# Substitutions in a nanobody against a Methanothrix PqqD family protein

The binder, a 115-residue nanobody, covered a mostly helical face of a PqqD family protein from Methanothrix, along with a neighboring strand and loops. This surface mixed aromatic and aliphatic side chains with several acidic ones. All complexes described here were computer models, and the binding outcomes were predicted from them, not measured.

Target sequence, possibly a single domain of the protein: MDTKETIHKCSNIKRRDTGSHLILFSLDTGMLLEFNFTAKFIWDICDGRTVEDIQALYAQEFEIGMDDAKSDVEDIIQILKTKGYVS

Starting nanobody: QVQLQESGGGLVQAGGSLRLSCAVSGISVRRLVTYWYRQAPGKQRELVAIIYPKGNTEYADSAKGRFTISRDNTKNTVYLQMDNLKPEDTAVYYCNAEHLIDSYWGQGTQVTVSS

Backbone model:
């Protein structure tokens, strides 16, 4: 994944925080995604940031190594792109 | 592959203590929200305790003051210390972990508290 790519949230996404999880509903695709605590963090910080910056913020927030942070962030960003939540 | 294996259950007299372990393979426990649940026969599964990636914790009312969830990042294991056990704590205890959008369950460990 190109880590210098800037991530942008798609429009028409409704957000509901259920406490331990985040639910995103895309009005454009009709798709619903449920995120746990760590994926919620990625969604909340991703808009207008490069993948590299998201990885650094994630690693710092959860006090994990950069290799694990790269894996987690790339996984969730790829899911969000594929399902039409970010570009 | 992410796998969770519970251990440490058994038979204990009321007032006694047990420590349950949830050994995690395939992912660091620091990346997980980890839960302990329990299910007594004929009852719905109920939440017992939560530990978040930053190490903060939450407890069900029935567990407060008696149970402690903790984590050892070096052993990649989450624990449930159960003190002052009561017969009503008898249940199968399950470890559950969530990573991003995925959820993983162990097979459970039986805890039986005799009076």
């Amino acid at each position: 994944m190109d880590t210098k790519e800037t991530i942008h949230k798609c429009s028409n996404i409704k957000r509901r925080d259920t406490g331990s999880h985040l639910i995103l509903f895309s009005l454009d695709t009709g798709m619903l995604l449920e995120f746990n605590f760590t994926a919620k963090f990625i969604w909340d910080i991703c808009d207008g940031r490069t993948v590299e910056d998201i990885q650094a913020l994630y690693a710092q927030e959860f006090e994990i190594g950069m290799d694990d942070a790269k894996s987690d962030v790339e996984d969730i960003i790829q899911i969000l792109k594929t399902k039409g939540y970010v570009s | 592959q992410v796998q969770l294996q519970e251990s440490g259950g058994g038979l204990v007299q009321a007032g006694g203590s047990l420590r349950l372990s949830c050994a995690v393979s395939g992912i660091s426990v620091r990346r997980l929200v980890t839960y302990w649940y329990r299910q007594a026969p004929g009852k719905q599964r109920e939440l017992v305790a939560i530990i978040y990636p930053k190490g903060n914790t939450e407890y069900a009312d029935s567990a407060k003051g008696r149970f402690t969830i903790s984590r050892d990042n070096t052993k990649n294991t989450v624990y449930l210390q159960m003190d002052n056990l009561k017969p009503e704590d008898t249940a199968v205890y399950y470890c559950n972990a969530e990573h991003l959008i995925d959820s993983y369950w162990g097979q459970g460990t039986q805890v039986t508290v005799s009076s």

Residues were numbered sequentially along each chain, not by an antibody scheme. Every substitution was made in the nanobody. Each candidate was built from the running best, initially the starting design, and compared with it.

## Glycine in place of His99

His99, in CDR3, lay against target Asp72 and hydrogen-bonded to it. With glycine there, the candidate ranked far lower and was dropped. No reliable binding arrangement emerged. Glycine removes the side chain and loosens the backbone, and either effect could have unsettled the loop.

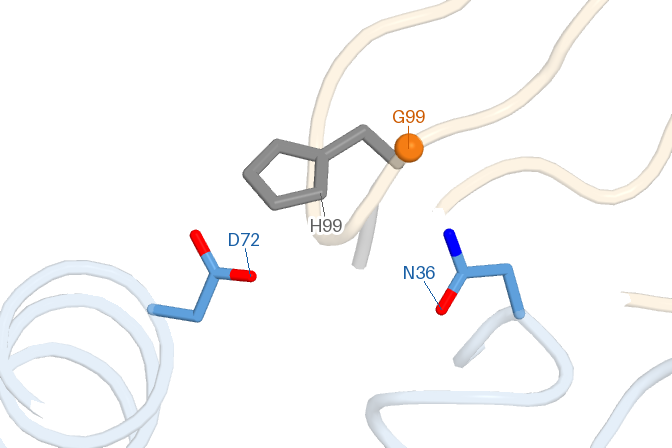
Glycine in place of His99 near target Asn36 and Asp72, with the old side chain gray, the new residue orange and target residues blue. Each close-up shows one of several predicted models, with close polar atoms joined by dashes; some don't hold up in repeat predictions, and the text doesn't count them.

## Serine in place of Arg30, histidine in place of Ser103

Arg30, in CDR1, hydrogen-bonded to the backbone of target Glu63, while Ser103, in CDR3, had no lasting target contact. The double substitution was predicted to bind better and became the running best.

Ser30 only brushed target Ile64 and Asp68, and His103 grazed target His21 and Glu34. Nearby CDR2 contacts shifted toward target Glu63 and Ile64. These light contacts did not explain the gain, and neither substitution could be credited alone.

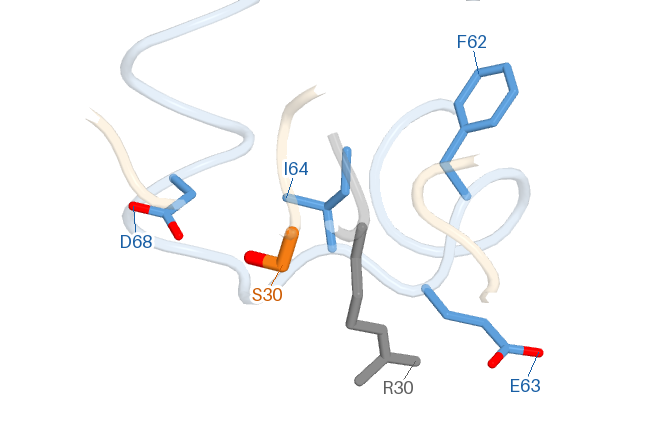
Serine in place of Arg30, with target Phe62, Glu63, Ile64 and Asp68.

## Aspartate in place of Val33

Val33, in CDR1, made only glancing contact with target Asn36, Phe37 and Thr38. Predicted affinity rose with aspartate, which was carried forward.

Asp33 rested against target Asn36 and Phe37, hydrogen-bonding to Asn36 and to the Phe37 backbone. Binder Tyr35 also gained a hydrogen bond to target His21. A short carboxylate probably suited this spot because it could accept hydrogen bonds that valine could not.

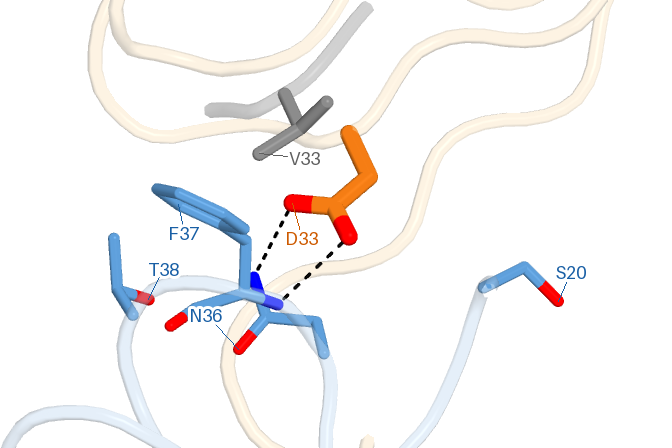
Aspartate in place of Val33, with target Ser20, Asn36, Phe37 and Thr38.

## Arginine in place of Tyr35

Binder Tyr35, in CDR1, hydrogen-bonded to target His21. Arginine was predicted to strengthen binding, and this candidate took over as the running best.

Arg35 kept that bond and added another to the backbone of target Ser20. Binder His103 now hydrogen-bonded to target Glu34, although binder Glu98 sat close to the same negative charge. Arginine's reach and multiple donor groups likely let it engage more of the target loop.

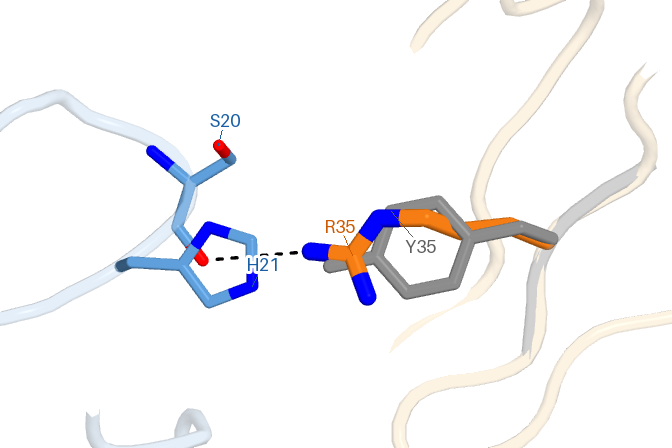
Arginine in place of Tyr35, with target Ser20 and His21.

## Leucine in place of Glu98

Glu98, in CDR3, lay against and hydrogen-bonded to target His21, near target Glu34, and made a backbone hydrogen bond with target Asn36. The leucine candidate ranked lower, so glutamate stayed.

Leu98 touched target Glu34 and Asn36 and kept the backbone bond, and binder Arg35 gained a salt bridge to Glu34. However, the His21 contacts vanished, as did binder Asp33's hydrogen bond to Asn36. Those losses apparently outweighed relief of the charge repulsion.

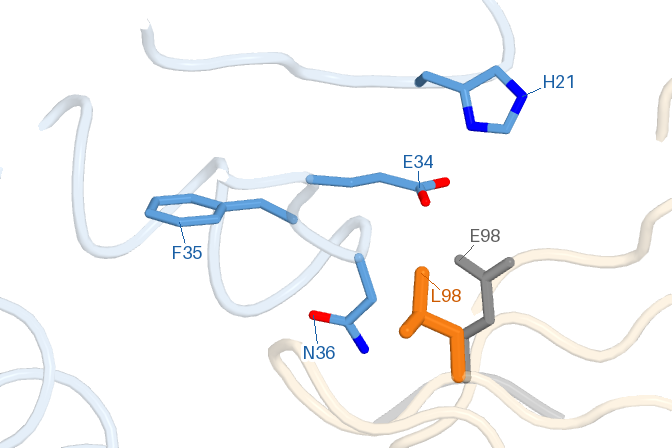
Leucine in place of Glu98, with target His21, Glu34, Phe35 and Asn36.

## Asparagine in place of Tyr52

Tyr52, in CDR2, leaned against target Phe37. Predicted binding was reduced with asparagine, and the substitution was not kept. Asn52 still touched Phe37, but a small amide was probably a poorer partner for that ring than another aromatic ring.

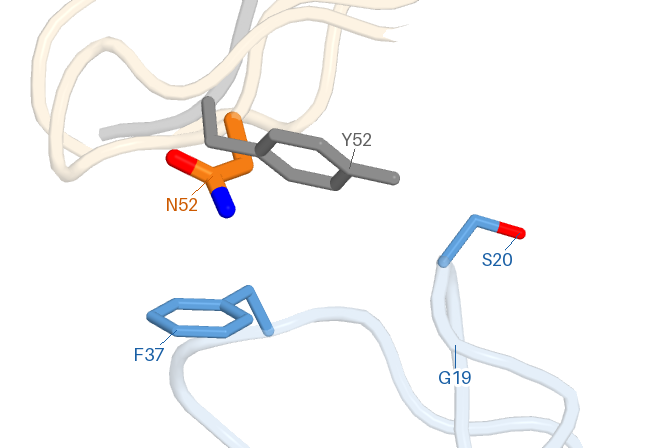
Asparagine in place of Tyr52, with target Gly19, Ser20 and Phe37.

## Histidine in place of Arg31

Arg31, in CDR1, lay along target Ile64 and Asp68 and formed salt bridges with Asp68 and Asp72. Predicted affinity fell sharply with histidine, leaving the running best as it was.

His31 still touched Ile64 and Asp68 and hydrogen-bonded to Asp72, but the salt bridges were gone. Histidine is shorter and mostly neutral, which suggested that this acidic patch called for a positive charge.

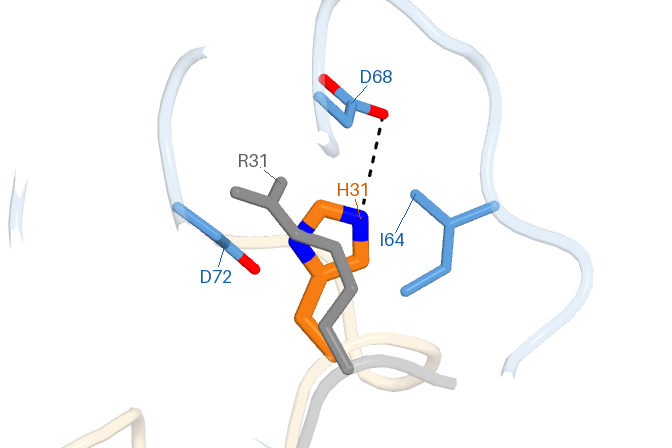
Histidine in place of Arg31, with target Ile64, Asp68 and Asp72.

## Lysine in place of Ile101

Ile101, in CDR3, nestled against target Phe35 and Ile79. The lysine candidate was predicted to bind worse and was set aside.

Lys101 reached the same residues, while binder His103 lost its hydrogen bond to target Glu34. Placing a charge on a hydrophobic patch without an acidic partner was the likely cost.

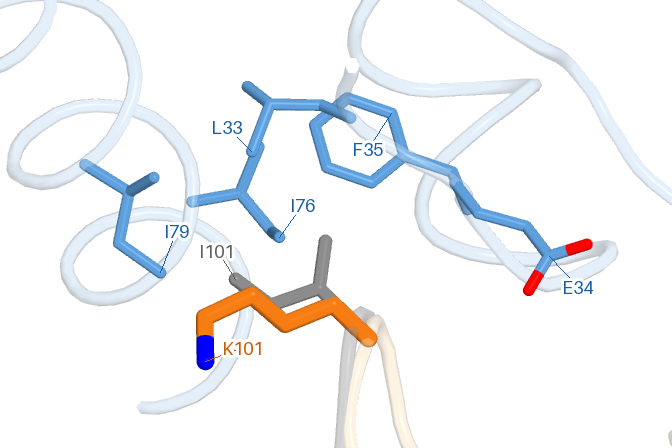
Lysine in place of Ile101, with target Leu33, Glu34, Phe35, Ile76 and Ile79.

## Phenylalanine in place of Asp33

Asp33 touched and hydrogen-bonded to target Asn36 and Phe37, the latter through the target's backbone. With phenylalanine the design ranked far lower, and aspartate remained. The complex could not be modeled with confidence. The ring could not supply those hydrogen bonds and may also have been too bulky, since the smaller nonpolar valine had been accommodated.

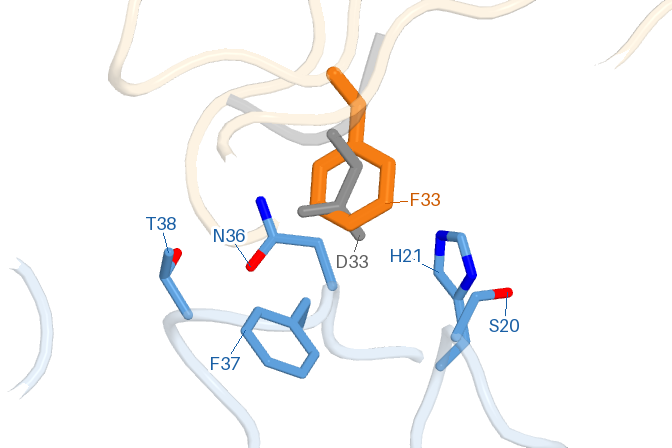
Phenylalanine in place of Asp33, with target Ser20, His21, Asn36, Phe37 and Thr38.

## Tyrosine in place of Arg31, serine in place of His103

Arg31 paired with target Asp68 and Asp72 and touched Ile64, while His103 hydrogen-bonded to target Glu34. Together, the substitutions were predicted to weaken binding greatly, and neither was kept.

Tyr31 retained contact with Ile64 and Asp68 and hydrogen-bonded to the latter, but formed no salt bridge. Ser103 made no stable contact, and binder Arg35 lost its bond to target His21. Losing the charge at 31 fitted the histidine result, though its share of the drop was not isolated.

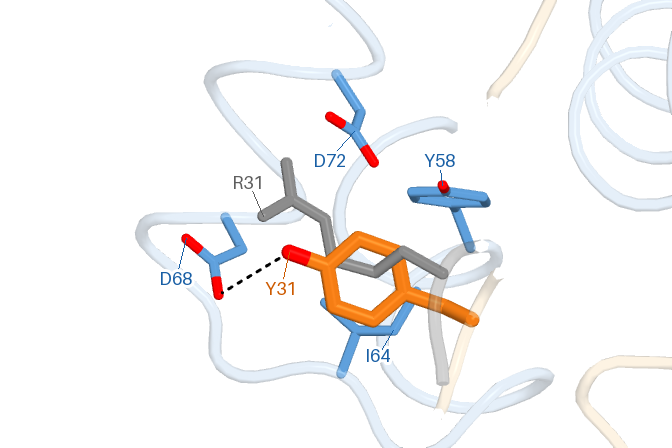
Tyrosine in place of Arg31, with target Tyr58, Ile64, Asp68 and Asp72.

## Leucine in place of His99, tryptophan in place of Leu100

His99 hydrogen-bonded to target Asp72. Leu100, its CDR3 neighbor, sat against target Ala39, Asp72 and Ile76 and used its backbone to bond with target Asn36. This candidate was predicted to bind much worse and was discarded.

Leu99 lost Asp72 and only skimmed Asn36. Trp100 kept the old contacts and extended to target Thr38 and Ile79, while several CDR1 contacts disappeared. The missing histidine bond, crowding by tryptophan, or both could have been responsible.

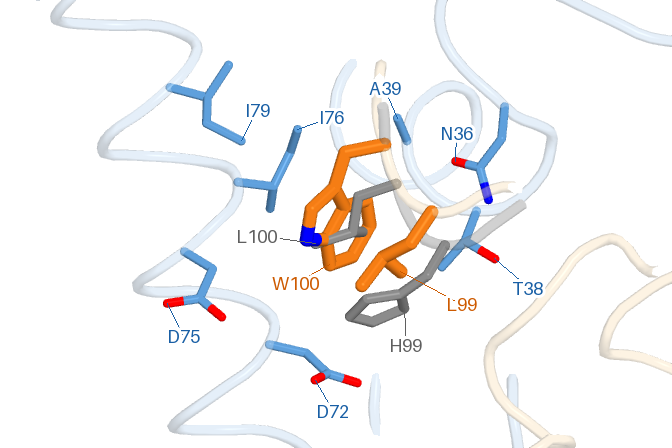
Leucine in place of His99 and tryptophan in place of Leu100, with target Asn36, Thr38, Ala39, Asp72, Ile76 and Ile79.

## Arginine in place of Pro53

Pro53, in CDR2, was tucked against target Phe37, Thr38 and Phe62. Predicted binding was greatly reduced with arginine, so proline stayed.

Arg53 exchanged those contacts for a hydrogen bond to target Tyr58, and binder Asp33 lost its bond to the Phe37 backbone. The long side chain probably fitted poorly where the compact ring had sat.

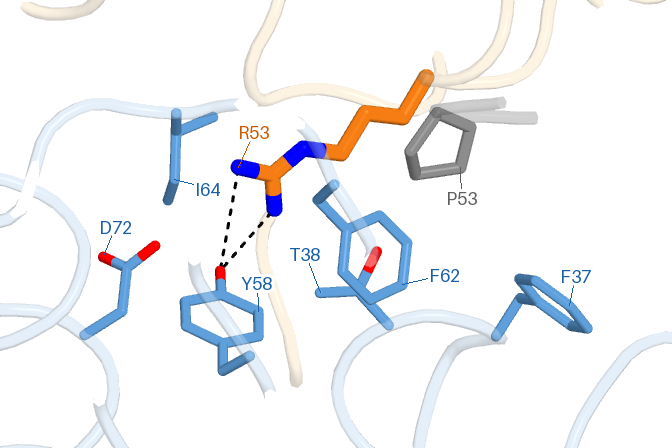
Arginine in place of Pro53, with target Phe37, Thr38, Tyr58 and Phe62.

## Tryptophan in place of Pro53, glutamate in place of Leu100

Pro53 touched target Phe37, Thr38 and Phe62, and Leu100 touched target Ala39, Asp72 and Ile76 while its backbone bonded to Asn36. The pair ranked far lower and was not adopted.

The binder had no trustworthy placement on the target. Added bulk at 53 and a negative charge beside Asp72 were both plausible causes, but could not be separated.

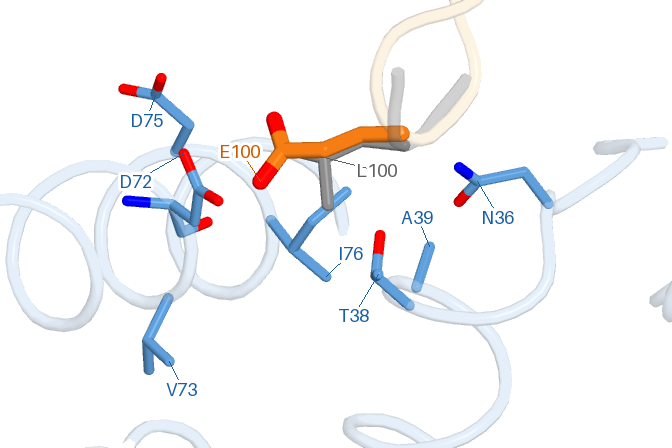
Glutamate in place of Leu100, with target Asn36, Ala39, Asp72 and Ile76.

## Glycine in place of Asp33, histidine in place of Tyr52

Asp33 hydrogen-bonded to target Asn36 and the Phe37 backbone, and Tyr52 met the Phe37 side chain. Predicted affinity fell steeply, and the running best stood.

The modeled arrangement was too uncertain to interpret. Both substitutions altered partners of Phe37, so they may have jointly undermined the hold on that region.

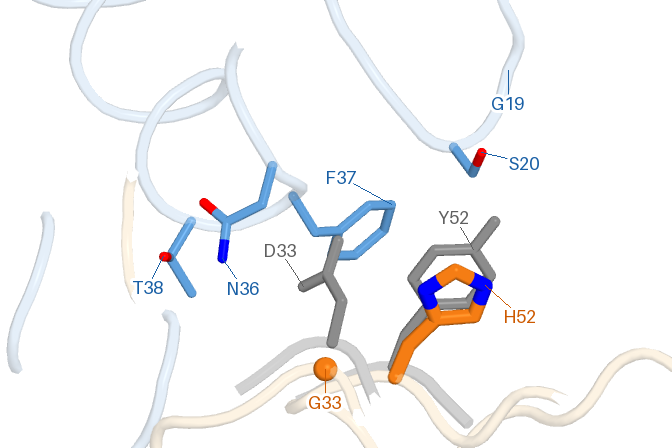
Glycine in place of Asp33 and histidine in place of Tyr52, with target Ser20, Asn36, Phe37 and Thr38.

## Histidine in place of Tyr52, asparagine in place of Pro53

Tyr52 and Pro53 both touched target Phe37, with proline also reaching target Thr38 and Phe62. The candidate was predicted to bind far worse and went no further.

Both new residues still met Phe37, but Asn53 missed Thr38 and Phe62, and binder Asp33 lost its hydrogen bonds. The more polar, flexible pair may have seated CDR2 less well and disturbed CDR1.

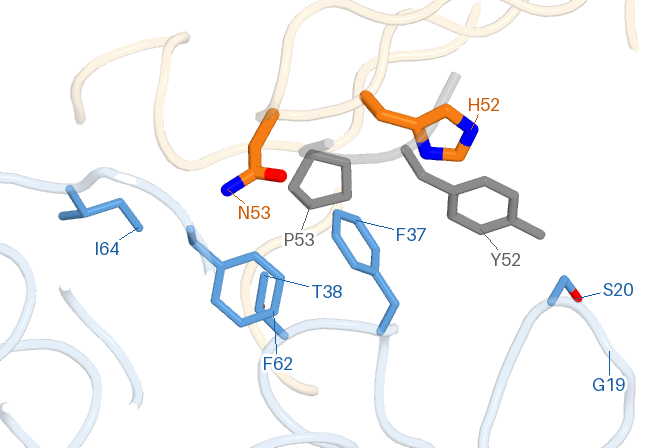
Histidine in place of Tyr52 and asparagine in place of Pro53, with target Phe37, Thr38 and Phe62.

## Aspartate in place of Glu98

Glu98 lay against and hydrogen-bonded to target His21, close to target Glu34, with a backbone bond to target Asn36. Aspartate was predicted to weaken binding and was not retained.

Asp98 kept the hydrogen bonds and avoided Glu34, but no longer lay snugly against His21. Binder His103 also lost its bond to Glu34. Taken with the leucine result, this suggested that both glutamate's length and its polar tip mattered.

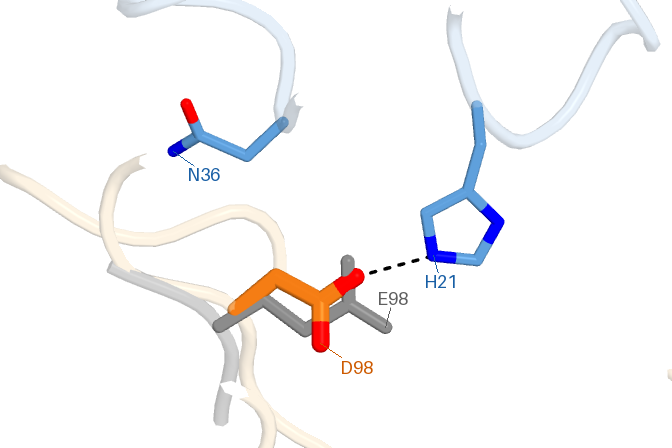
Aspartate in place of Glu98, with target His21 and Asn36.

## Phenylalanine in place of Pro53

Pro53 sat against target Phe37, Thr38 and Phe62. The phenylalanine candidate ranked much lower, and proline was kept.

Phe53 touched the same residues, yet binder Asp33 lost its close fit against target Asn36 and Phe37 and its bond to the Phe37 backbone. That bond had also disappeared in the arginine and asparagine candidates, so proline's small size and rigidity probably helped seat the neighboring loop.

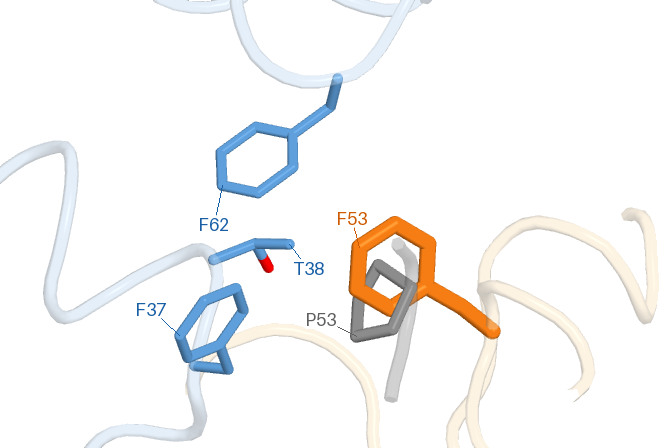
Phenylalanine in place of Pro53, with target Phe37, Thr38 and Phe62.

## The resulting design

The best design overall carried Ser30, Asp33, Arg35 and His103. It was predicted to bind far better than the starting nanobody, and its interface was modeled with confidence.

Final nanobody: QVQLQESGGGLVQAGGSLRLSCAVSGISVSRLDTRWYRQAPGKQRELVAIIYPKGNTEYADSAKGRFTISRDNTKNTVYLQMDNLKPEDTAVYYCNAEHLIDHYWGQGTQVTVSS

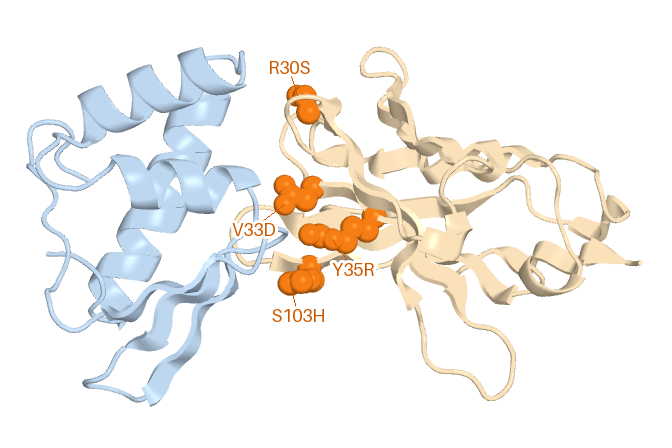
The whole final complex, with the target pale blue, the binder pale orange and the side chains that differ from the start as orange spheres.

## What the predictions favored on this target

At target Asp68 and Asp72, the predictions favored a long, positive side chain at binder position 31 and a hydrogen-bonding histidine at 99. Around target Phe37, they favored a short hydrogen-bond acceptor at 33, an aromatic tyrosine at 52 and a compact, rigid proline at 53. Binder Lys54 added a salt bridge to target Glu61 but was never varied.

Target Ser20 and His21 were best matched by a long hydrogen-bond donor, arginine, at binder position 35 and by glutamate at 98, despite the nearby target Glu34. Aliphatic residues at 100 and 101 covered target Ala39, Ile76, Phe35 and Ile79, while the CDR3 backbone bonded to target Asn36. Leu100, like Ser30 and His103, was only changed alongside another position, so its individual value remained uncertain.

The predictions argued against removing the charge at 31 or the side chain at 99, adding bulk at 33 or 53, shrinking 52 or 98, and placing a charge at 101. Keeping a residue's own contacts was not enough when the substitution loosened those of its neighbors.